# Reading a nanobody interface on Group-specific protein

An arginine closes the sequence of the target, Group-specific protein, and in the modelled fold it lies near the start of the chain. Beside this polar corner runs a helical surface rich in leucine and valine. The binder is a 116-residue nanobody that reaches the site mainly through its three variable loops, CDR1, CDR2 and CDR3. All structures and binding outcomes here are computer predictions, not measurements.

Target sequence: MNNGLKFKIFELHCLVQKTYSDIKIACDIAIYQENTSKYLISLGFLNKSYMTYIEAKRFYRENEELVSVEFDNFFDMYDKLENELKQVISTEDKNPSLLHSRLDQFQQKVENINDLIKVLQNAR

Starting nanobody: QLQLVESGGGLVQAGGSMRLSCAASGSISNNLMGWHRQAPGKQRELVAAIVSRIIDSDDSVKGRFTISRDNTKNTVYLQMNSLKVEDTAVYYCARQRLKDADKIYWGQGTQVTVSS

Backbone model:
């Protein structure tokens, strides 16, 4: 990778990883915790993830050379996962099976970005 | 195993243009496709690569060389403009799969010679 592209793609990848880490925690709390406080705690991590997501999306839109199917799919799937998690939180859904499925789909999109980064690193 | 066949090389005057093609025997979707070059006595170096819509080009060719691909024809192109004598090399098409990024699959190469 040339130095300009390398800096930008690693910056976006860092934002993607932080976005993923926080929403994964939010989803895991909503799915696996048993106390009623879990929905409020999950919302806290969702909001943290969303702030990083907005930053990632802005950076992506500002850097046309980073446009890829893998990043497009990440942003599209984040929207679906966020909507499902908000539904689970707002209704206090005790059996959030669709949320678990959405999280698995989202994890796959993050892995596809990891594969993209690796192939770009190895092209040299 | 996917086969890569380069074409379009030859002799060209400095300042001229040339387009290289690389035809693949199978799908190049979900692959990084690239052009490398090797001048006599030098190591093979990446010229340009494309994966999805991301393009990585060497600084020495930015603005002069454009990589593109046509997934319906399983073909990748290198448009070379404003050619210089130092662009003289054997040009190789390369393929890397996303799931096996450590392996590079090479074409046979095509000679590009730029005369002053």
């Amino acid at each position: 990778m040339n130095n300009g592209l390398k800096f930008k793609i690693f910056e976006l990848h860092c934002l993607v990883q932080k976005t993923y880490s926080d929403i994964k925690i939010a989803c895991d709390i909503a799915i696996y915790q048993e106390n009623t406080s879990k929905y409020l705690i999950s919302l806290g991590f969702l909001n943290k993830s969303y702030m990083t997501y907005i930053e990632a999306k802005r950076f992506y839109r500002e850097n046309e050379e980073l446009v890829s199917v893998e990043f497009d799919n990440f942003f599209d799937m984040y929207d679906k996962l966020e909507n499902e998690l908000k539904q689970v939180i707002s209704t206090e859904d005790k059996n959030p099976s669709l949320l678990h499925s959405r999280l698995d789909q989202f994890q796959q999109k993050v892995e596809n970005i990891n594969d993209l980064i690796k192939v770009l690193q190895n092209a040299r | 195993q996917l086969q890569l066949v380069e074409s379009g090389g030859g002799l060209v005057q400095a300042g001229g243009s040339m387009r290289l093609s690389c035809a693949a025997s199978g799908s190049i979707s979900n692959n990084l496709m690239g052009w490398h070059r090797q001048a006599p006595g030098k190591q093979r170096e990446l010229v340009a690569a494309i994966v999805s819509r991301i393009i990585d080009s060497d600084d020495s060719v930015k603005g002069r060389f454009t990589i593109s691909r046509d997934n319906t024809k399983n073909t990748v192109y290198l448009q070379m403009n404003s050619l210089k004598v130092e662009d003289t090399a054997v040009y190789y098409c390369a393929r890397q799969r996303l799931k096996d990024a450590d392996k590079i699959y090479w074409g046979q190469g095509t000679q590009v010679t730029v005369s002053s």

Residues are numbered sequentially along each chain, not by an antibody scheme. Every swap is in the nanobody, and each mutant is compared with the reference, the best design so far.

## CDR2 and the target's chain ends

The first mutant combines Asp56Ala and Gln96Phe. Asp56 hydrogen-bonds to the target's Met1 and Asn2, rests against Met1 and Leu5, and forms a salt bridge with Arg124. Gln96, in CDR3, touches the target's Val119. Predicted affinity decreases sharply, and no reliable pose emerges. Alanine cannot supply the aspartate's polar bonds, a plausible cause, though the phenylalanine may share the blame.

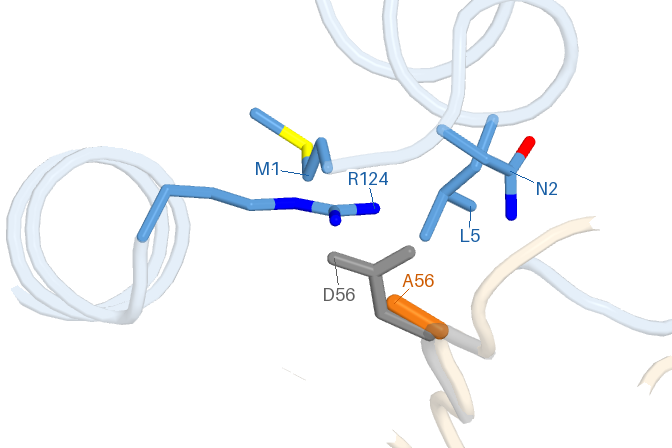
Asp56Ala laid onto the reference pose, with the old side chain gray, the new one orange, and target residues Met1, Asn2, Leu5 and Arg124 blue. These views use one predicted model apiece and draw its polar contacts as dashes; the text follows the consensus of the predictions, so the two can differ.

Ile54His changes a CDR2 residue nestled among the target's Leu5, Leu66, Ser68 and Leu120. The mutant is predicted to bind more weakly. Its placement is uncertain, but a polar ring probably suits this leucine-lined pocket less well than a compact hydrocarbon does.

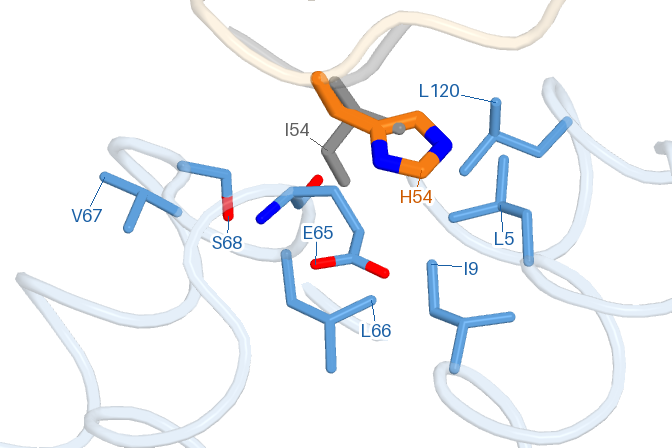
Ile54His laid onto the reference pose, among target residues including Leu5, Leu66, Ser68 and Leu120.

Further along CDR2, Ser57Glu replaces a serine that only grazes the target's Asn2. Predicted affinity increases, and this mutant becomes the reference. Glutamate makes the same marginal contact, so the contacts do not explain the gain.

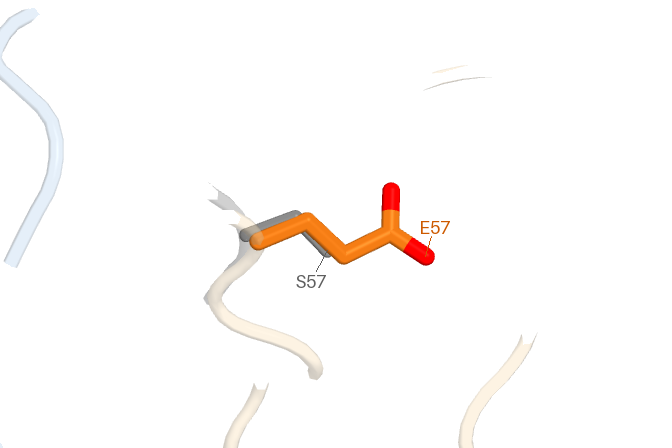
Ser57Glu, with no target residue near enough to draw.

The next mutant pairs Ile54Leu with Ile104Val. Ile54 occupies the leucine-lined pocket, while Ile104 in CDR3 just brushes the target's Asn122. The pair is predicted to bind far more weakly and has no dependable pose. Leucine matches isoleucine in size but branches farther from the backbone, so the pocket may be sensitive to shape. An effect of Ile104Val cannot be excluded.

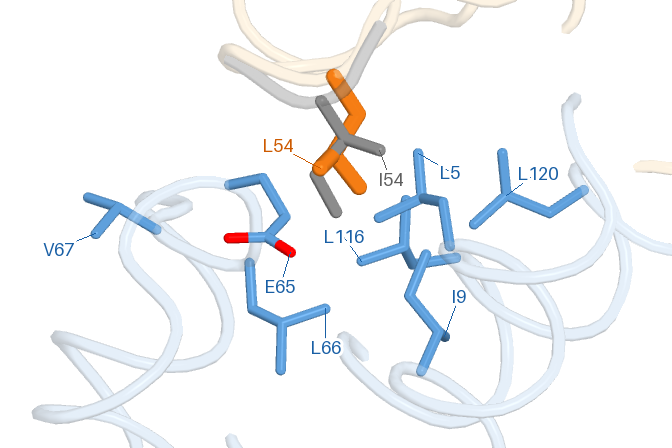
Ile54Leu, with target residues including Leu5, Ile9, Leu66 and Leu120.

## The target's Ser68 loop and the nearby helix

Ser52Ile alters a CDR2 serine that lies against the target's Ser68 and hydrogen-bonds to the backbone of Val69. Predicted affinity decreases steeply, leaving the binding geometry unclear. Isoleucine removes the hydroxyl and adds bulk, and either could hurt at such a close polar contact.

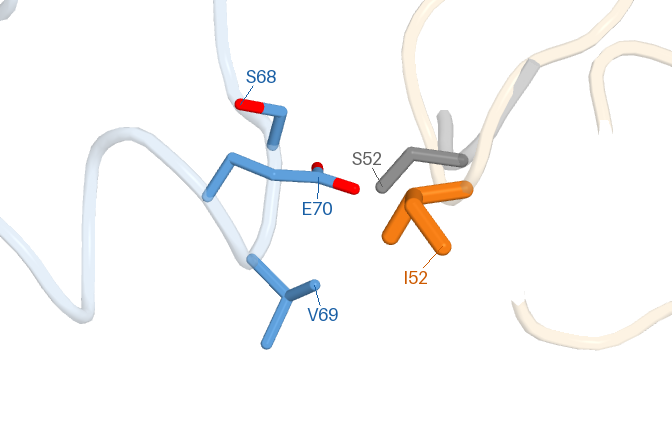
Ser52Ile beside the target's Ser68, Val69 and Glu70.

In CDR3, Leu98Phe replaces a leucine that leans on the target's Val119. This mutant is predicted to bind much more weakly and cannot be placed with confidence. The rigid aromatic ring may be too large for the space beside the helix.

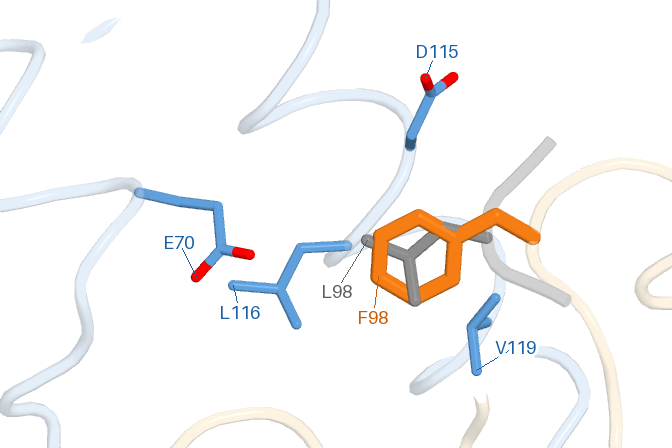
Leu98Phe with the target's Glu70, Asp115, Leu116 and Val119.

Ser29Ile and Leu98Ile come together. Ser29, in CDR1, has no lasting contact with the target, and Leu98 rests on the target's Val119. Predicted affinity increases, so both swaps join Ser57Glu in the reference. Ile29 still has no steady partner, Ile98 lies against the target's Asp115, and the binder's Gln96 gains a hydrogen bond to the backbone of the target's Asn122. A better-seated CDR3 is a reasonable explanation, but neither swap can be credited alone.

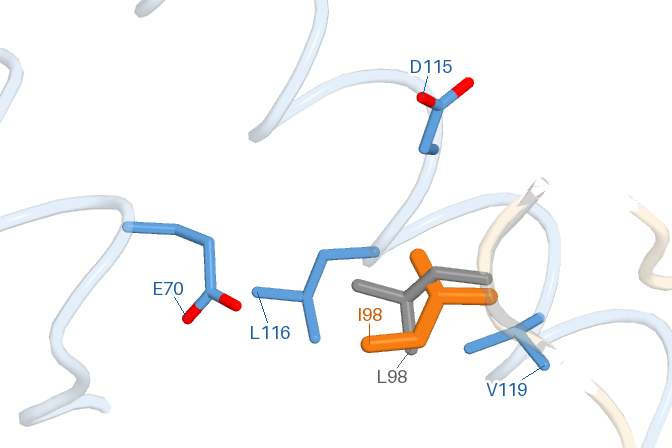
Leu98Ile with the target's Glu70, Asp115, Leu116 and Val119.

Arg53Trp changes the CDR2 residue lying across the target's Val67. A large decrease in predicted affinity follows, with no trustworthy pose. Arginine's flexible stem can follow a loop surface in a way that a broad, stiff indole probably cannot.

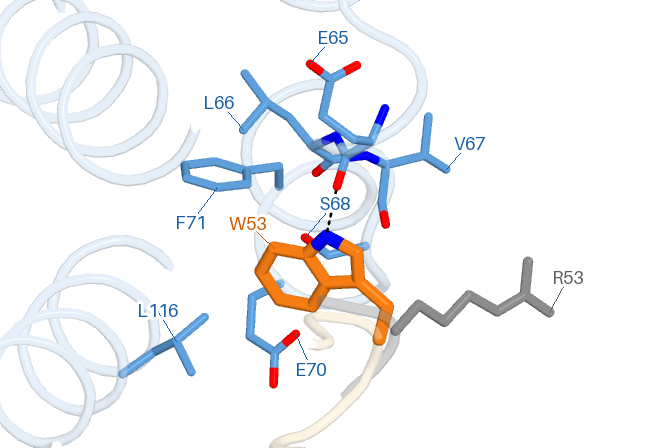
Arg53Trp near target residues including Glu65, Val67, Ser68 and Glu70.

## Arg124 and the target's last helix

Asp56Asn exchanges an acid for an amide at the residue that links the target's Met1 and Asn2 with Arg124. The mutant is predicted to bind far more weakly, and its pose is unresolved. Asparagine keeps roughly the same shape and can still hydrogen-bond, but cannot form a salt bridge. This suggests that the negative charge matters, which also fits the earlier alanine mutant.

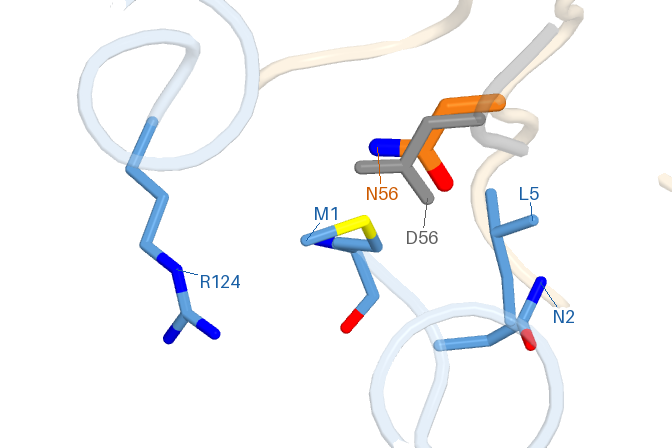
Asp56Asn with the target's Met1, Asn2, Leu5 and Arg124.

Another mutant joins Leu32Lys to Ile55Thr. Leu32, in CDR1, covers the target's Val119, Leu120 and Ala123, whereas Ile55 in CDR2 hardly reaches the target's Leu5. Predicted affinity decreases greatly, and no convincing complex results. Burying a charge on a hydrophobic patch is usually costly, although the threonine may also contribute.

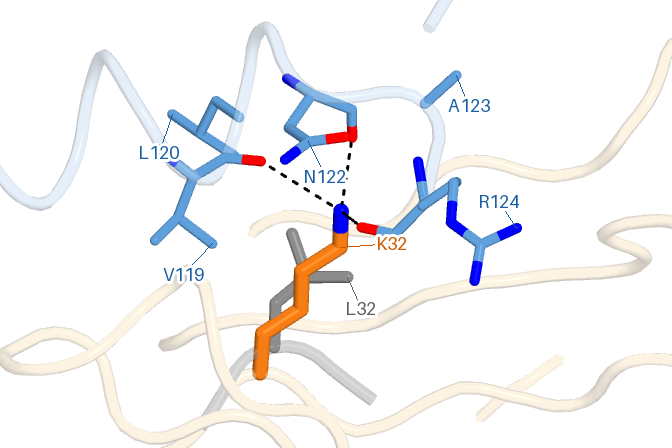
Leu32Lys facing the target's Val119, Leu120, Asn122, Ala123 and Arg124.

Ala101Gly removes the methyl group from a CDR3 residue that sits against the target's Lys118, Val119 and Asn122. Binding is predicted to be much weaker. There is no reliable pose to inspect, but glycine likely gives up a snug contact and makes the loop more flexible.

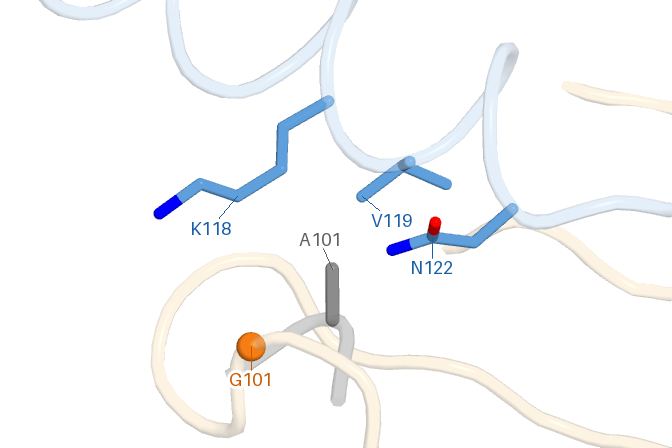
Ala101Gly beside the target's Lys118, Val119 and Asn122.

Leu32Val shortens the side chain that spans the target's Val119, Leu120 and Ala123. Predicted affinity decreases sharply. Valine reaches only Val119, and the binder's Ser52, Ile54 and Glu57 lose contacts they have in the reference with the target's Glu70, Ser68 and Asn2, respectively. New contacts from the binder's Arg53, Gln96 and Ile98 evidently do not compensate. Valine seems too short to cover the patch.

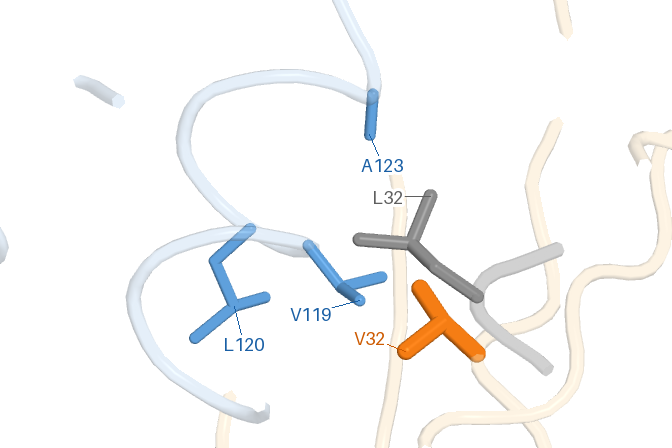
Leu32Val with the target's Val119, Leu120 and Ala123.

Ala101Val enlarges the alanine that meets the target's Lys118, Val119 and Asn122. The mutant is predicted to bind far more weakly. Valine keeps those neighbors, but the binder's Asp102 loses its hydrogen bond to the target's Asn122, and the binder's Asp56 loses its salt bridge to Arg124. Extra bulk may nudge the nanobody enough to disturb even distant bonds. Together with the glycine result, this points to a narrow size preference.

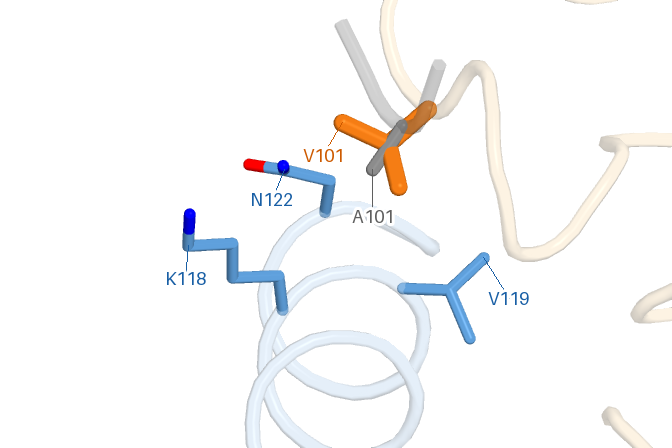
Ala101Val beside the target's Lys118, Val119 and Asn122.

Arg97His changes a CDR3 residue that only skims the target's Val119. This mutant is predicted to bind more tightly, and His97 is carried forward in the reference. Histidine touches Val119 just as lightly, so direct contacts offer no explanation.

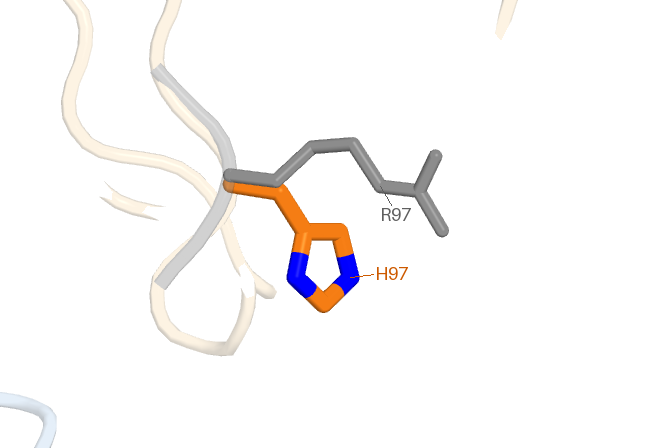
Arg97His, with no target residue within drawing range.

Leu32Met and Ala101Gln alter two residues that share the target's Val119. Leu32 also covers the target's Leu120 and Ala123, and Ala101 meets its Lys118 and Asn122. Predicted affinity decreases. Met32 misses Leu120, while Gln101 adds hydrogen bonds to the target backbone at Asp115 and Val119. Meanwhile the binder's Gln96 and Asp102 lose their bonds to Asn122, and Asp102 loses a salt bridge to Lys118. The new bonds apparently fail to repay these losses, though each swap's share is unknown.

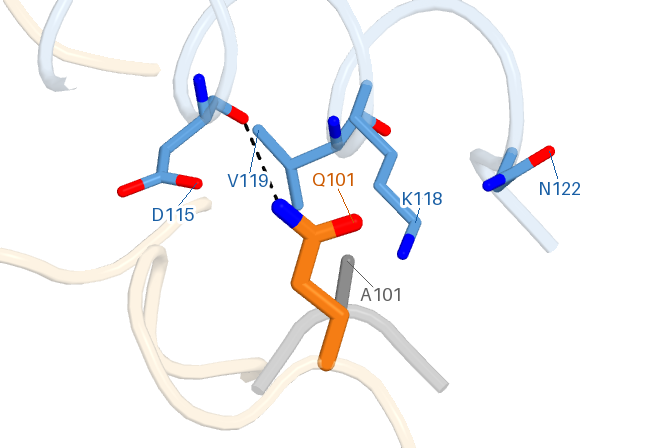
Ala101Gln with the target's Asp115, Lys118, Val119 and Asn122.

Leu32Met is next paired with Ile98Leu, changing the leucine on the hydrophobic patch and the isoleucine against the target's Asp115. The mutant is predicted to bind more weakly. Met32 retains the target's Val119, Leu120 and Ala123, Leu98 moves onto its Leu116 and Val119, and the binder's Ala101 loses touch with Asn122. The result fits a preference for isoleucine at 98, but could equally reflect a cost of the more flexible methionine.

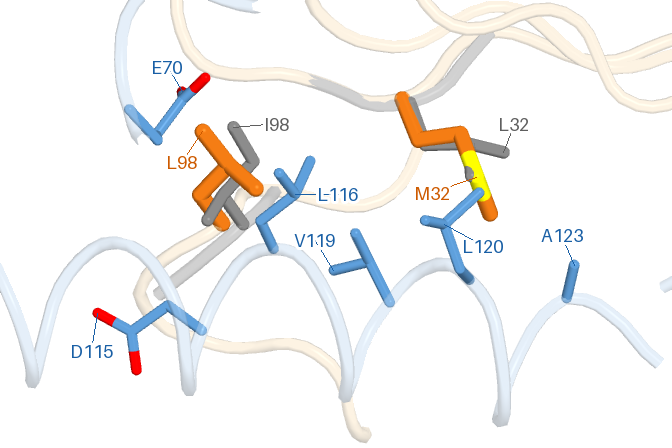
Leu32Met and Ile98Leu with target residues including Asp115, Leu116, Val119, Leu120 and Ala123.

## The leucine-lined pocket and the Val119 surface

Ile54Phe puts an aromatic ring where isoleucine contacts the target's Leu5, Leu66, Ser68 and Leu120. Predicted affinity decreases steeply, and the pose shifts. The ring keeps Ser68 and Leu120 but trades Leu5 and Leu66 for the target's Ile9, Phe71 and Leu116. In the binder, Arg53 rearranges its contacts, Leu32 leaves the target's Leu120, and Asp56 loses its bond to the backbone of Asn2. The larger side chain appears to fit only by displacing its neighbors.

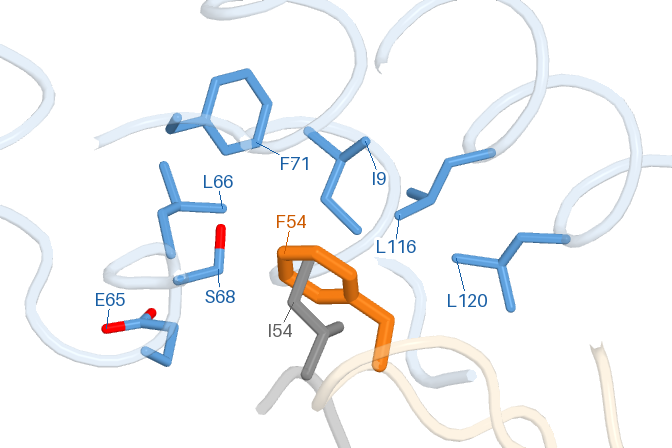
Ile54Phe among target residues including Ile9, Ser68, Phe71, Leu116 and Leu120.

Leu32Val returns, now alongside His97, again trimming the residue over the target's Val119, Leu120 and Ala123. It is predicted to bind much more weakly, this time without a well-defined pose. The same outcome in two backgrounds supports the idea that leucine's reach matters.

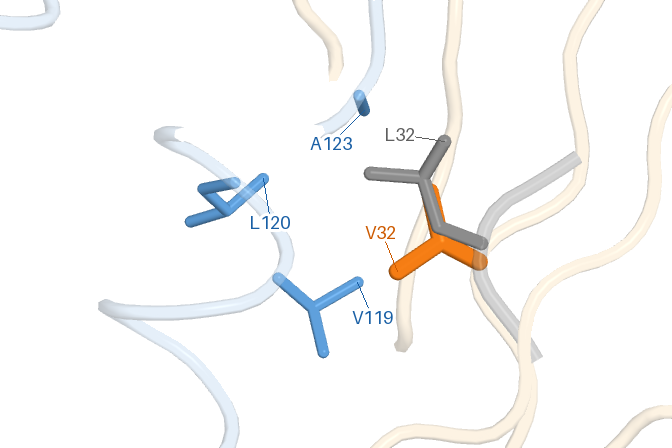
Leu32Val facing the target's Val119, Leu120 and Ala123.

Gln96Arg replaces a glutamine that touches the target's Val119 and hydrogen-bonds to the backbone of Asn122. Predicted affinity is essentially unchanged, and the reference keeps Gln96. Arginine preserves those interactions and also lies against the target's Asn122 and Ala123, while the backbone of the binder's Ala101 gains a bond to Asn122. The cost of ordering a long, charged side chain may offset the added contacts.

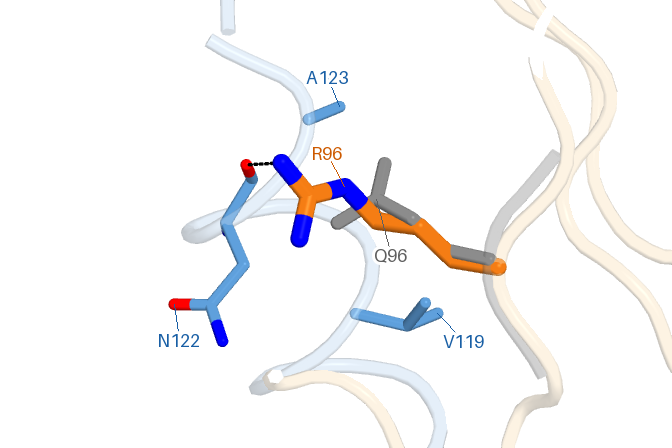
Gln96Arg with the target's Val119, Asn122 and Ala123.

## The interface as a whole

The best design carries Ser29Ile, Ser57Glu, Arg97His and Leu98Ile, and is predicted to bind far more tightly than the starting nanobody, with a confidently modelled interface.

Final sequence: QLQLVESGGGLVQAGGSMRLSCAASGSIINNLMGWHRQAPGKQRELVAAIVSRIIDEDDSVKGRFTISRDNTKNTVYLQMNSLKVEDTAVYYCARQHIKDADKIYWGQGTQVTVSS

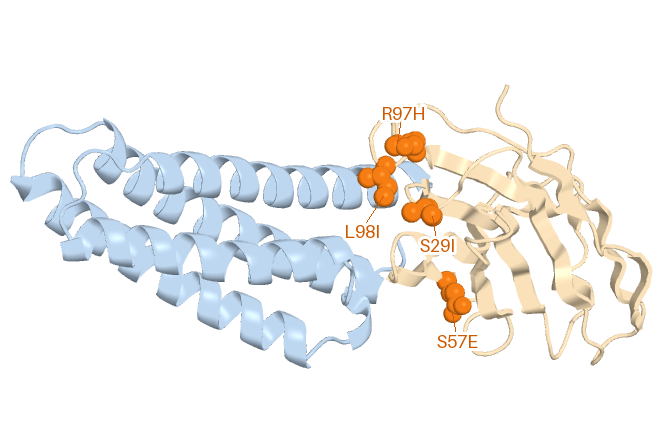
The final complex, with the target pale blue, the binder pale orange, and the side chains that differ from the start as orange spheres.

The predictions favor a closely fitted hydrophobic center. The binder's Ile54 fills the pocket formed by the target's Leu5, Leu66 and Leu120, and its Leu32 covers Val119, Leu120 and Ala123, with Val51 of the binder alongside. In CDR3 they favor alanine at 101 and probably isoleucine at 98, although the case for isoleucine over leucine rests on paired swaps.

Around that center, they favor specific polar partners: a negatively charged aspartate at 56 to link the target's chain ends, and a small hydrogen-bonding serine at 52 for its Val69 and Glu70. Arginine suits 53, and either glutamine or arginine serves at 96. In the final model, the binder's Lys99 and Asp102 also pair with the target's Asp115 and Lys118, though neither position is varied. At the margins, Glu57 and His97 are favored for reasons the contacts leave open.

The predictions argue against large aromatic rings at 53, 54 and 98, a bulky hydrocarbon at 52, loss of charge at 56, a shorter or probably a charged side chain at 32, and either shrinking or enlarging the alanine at 101.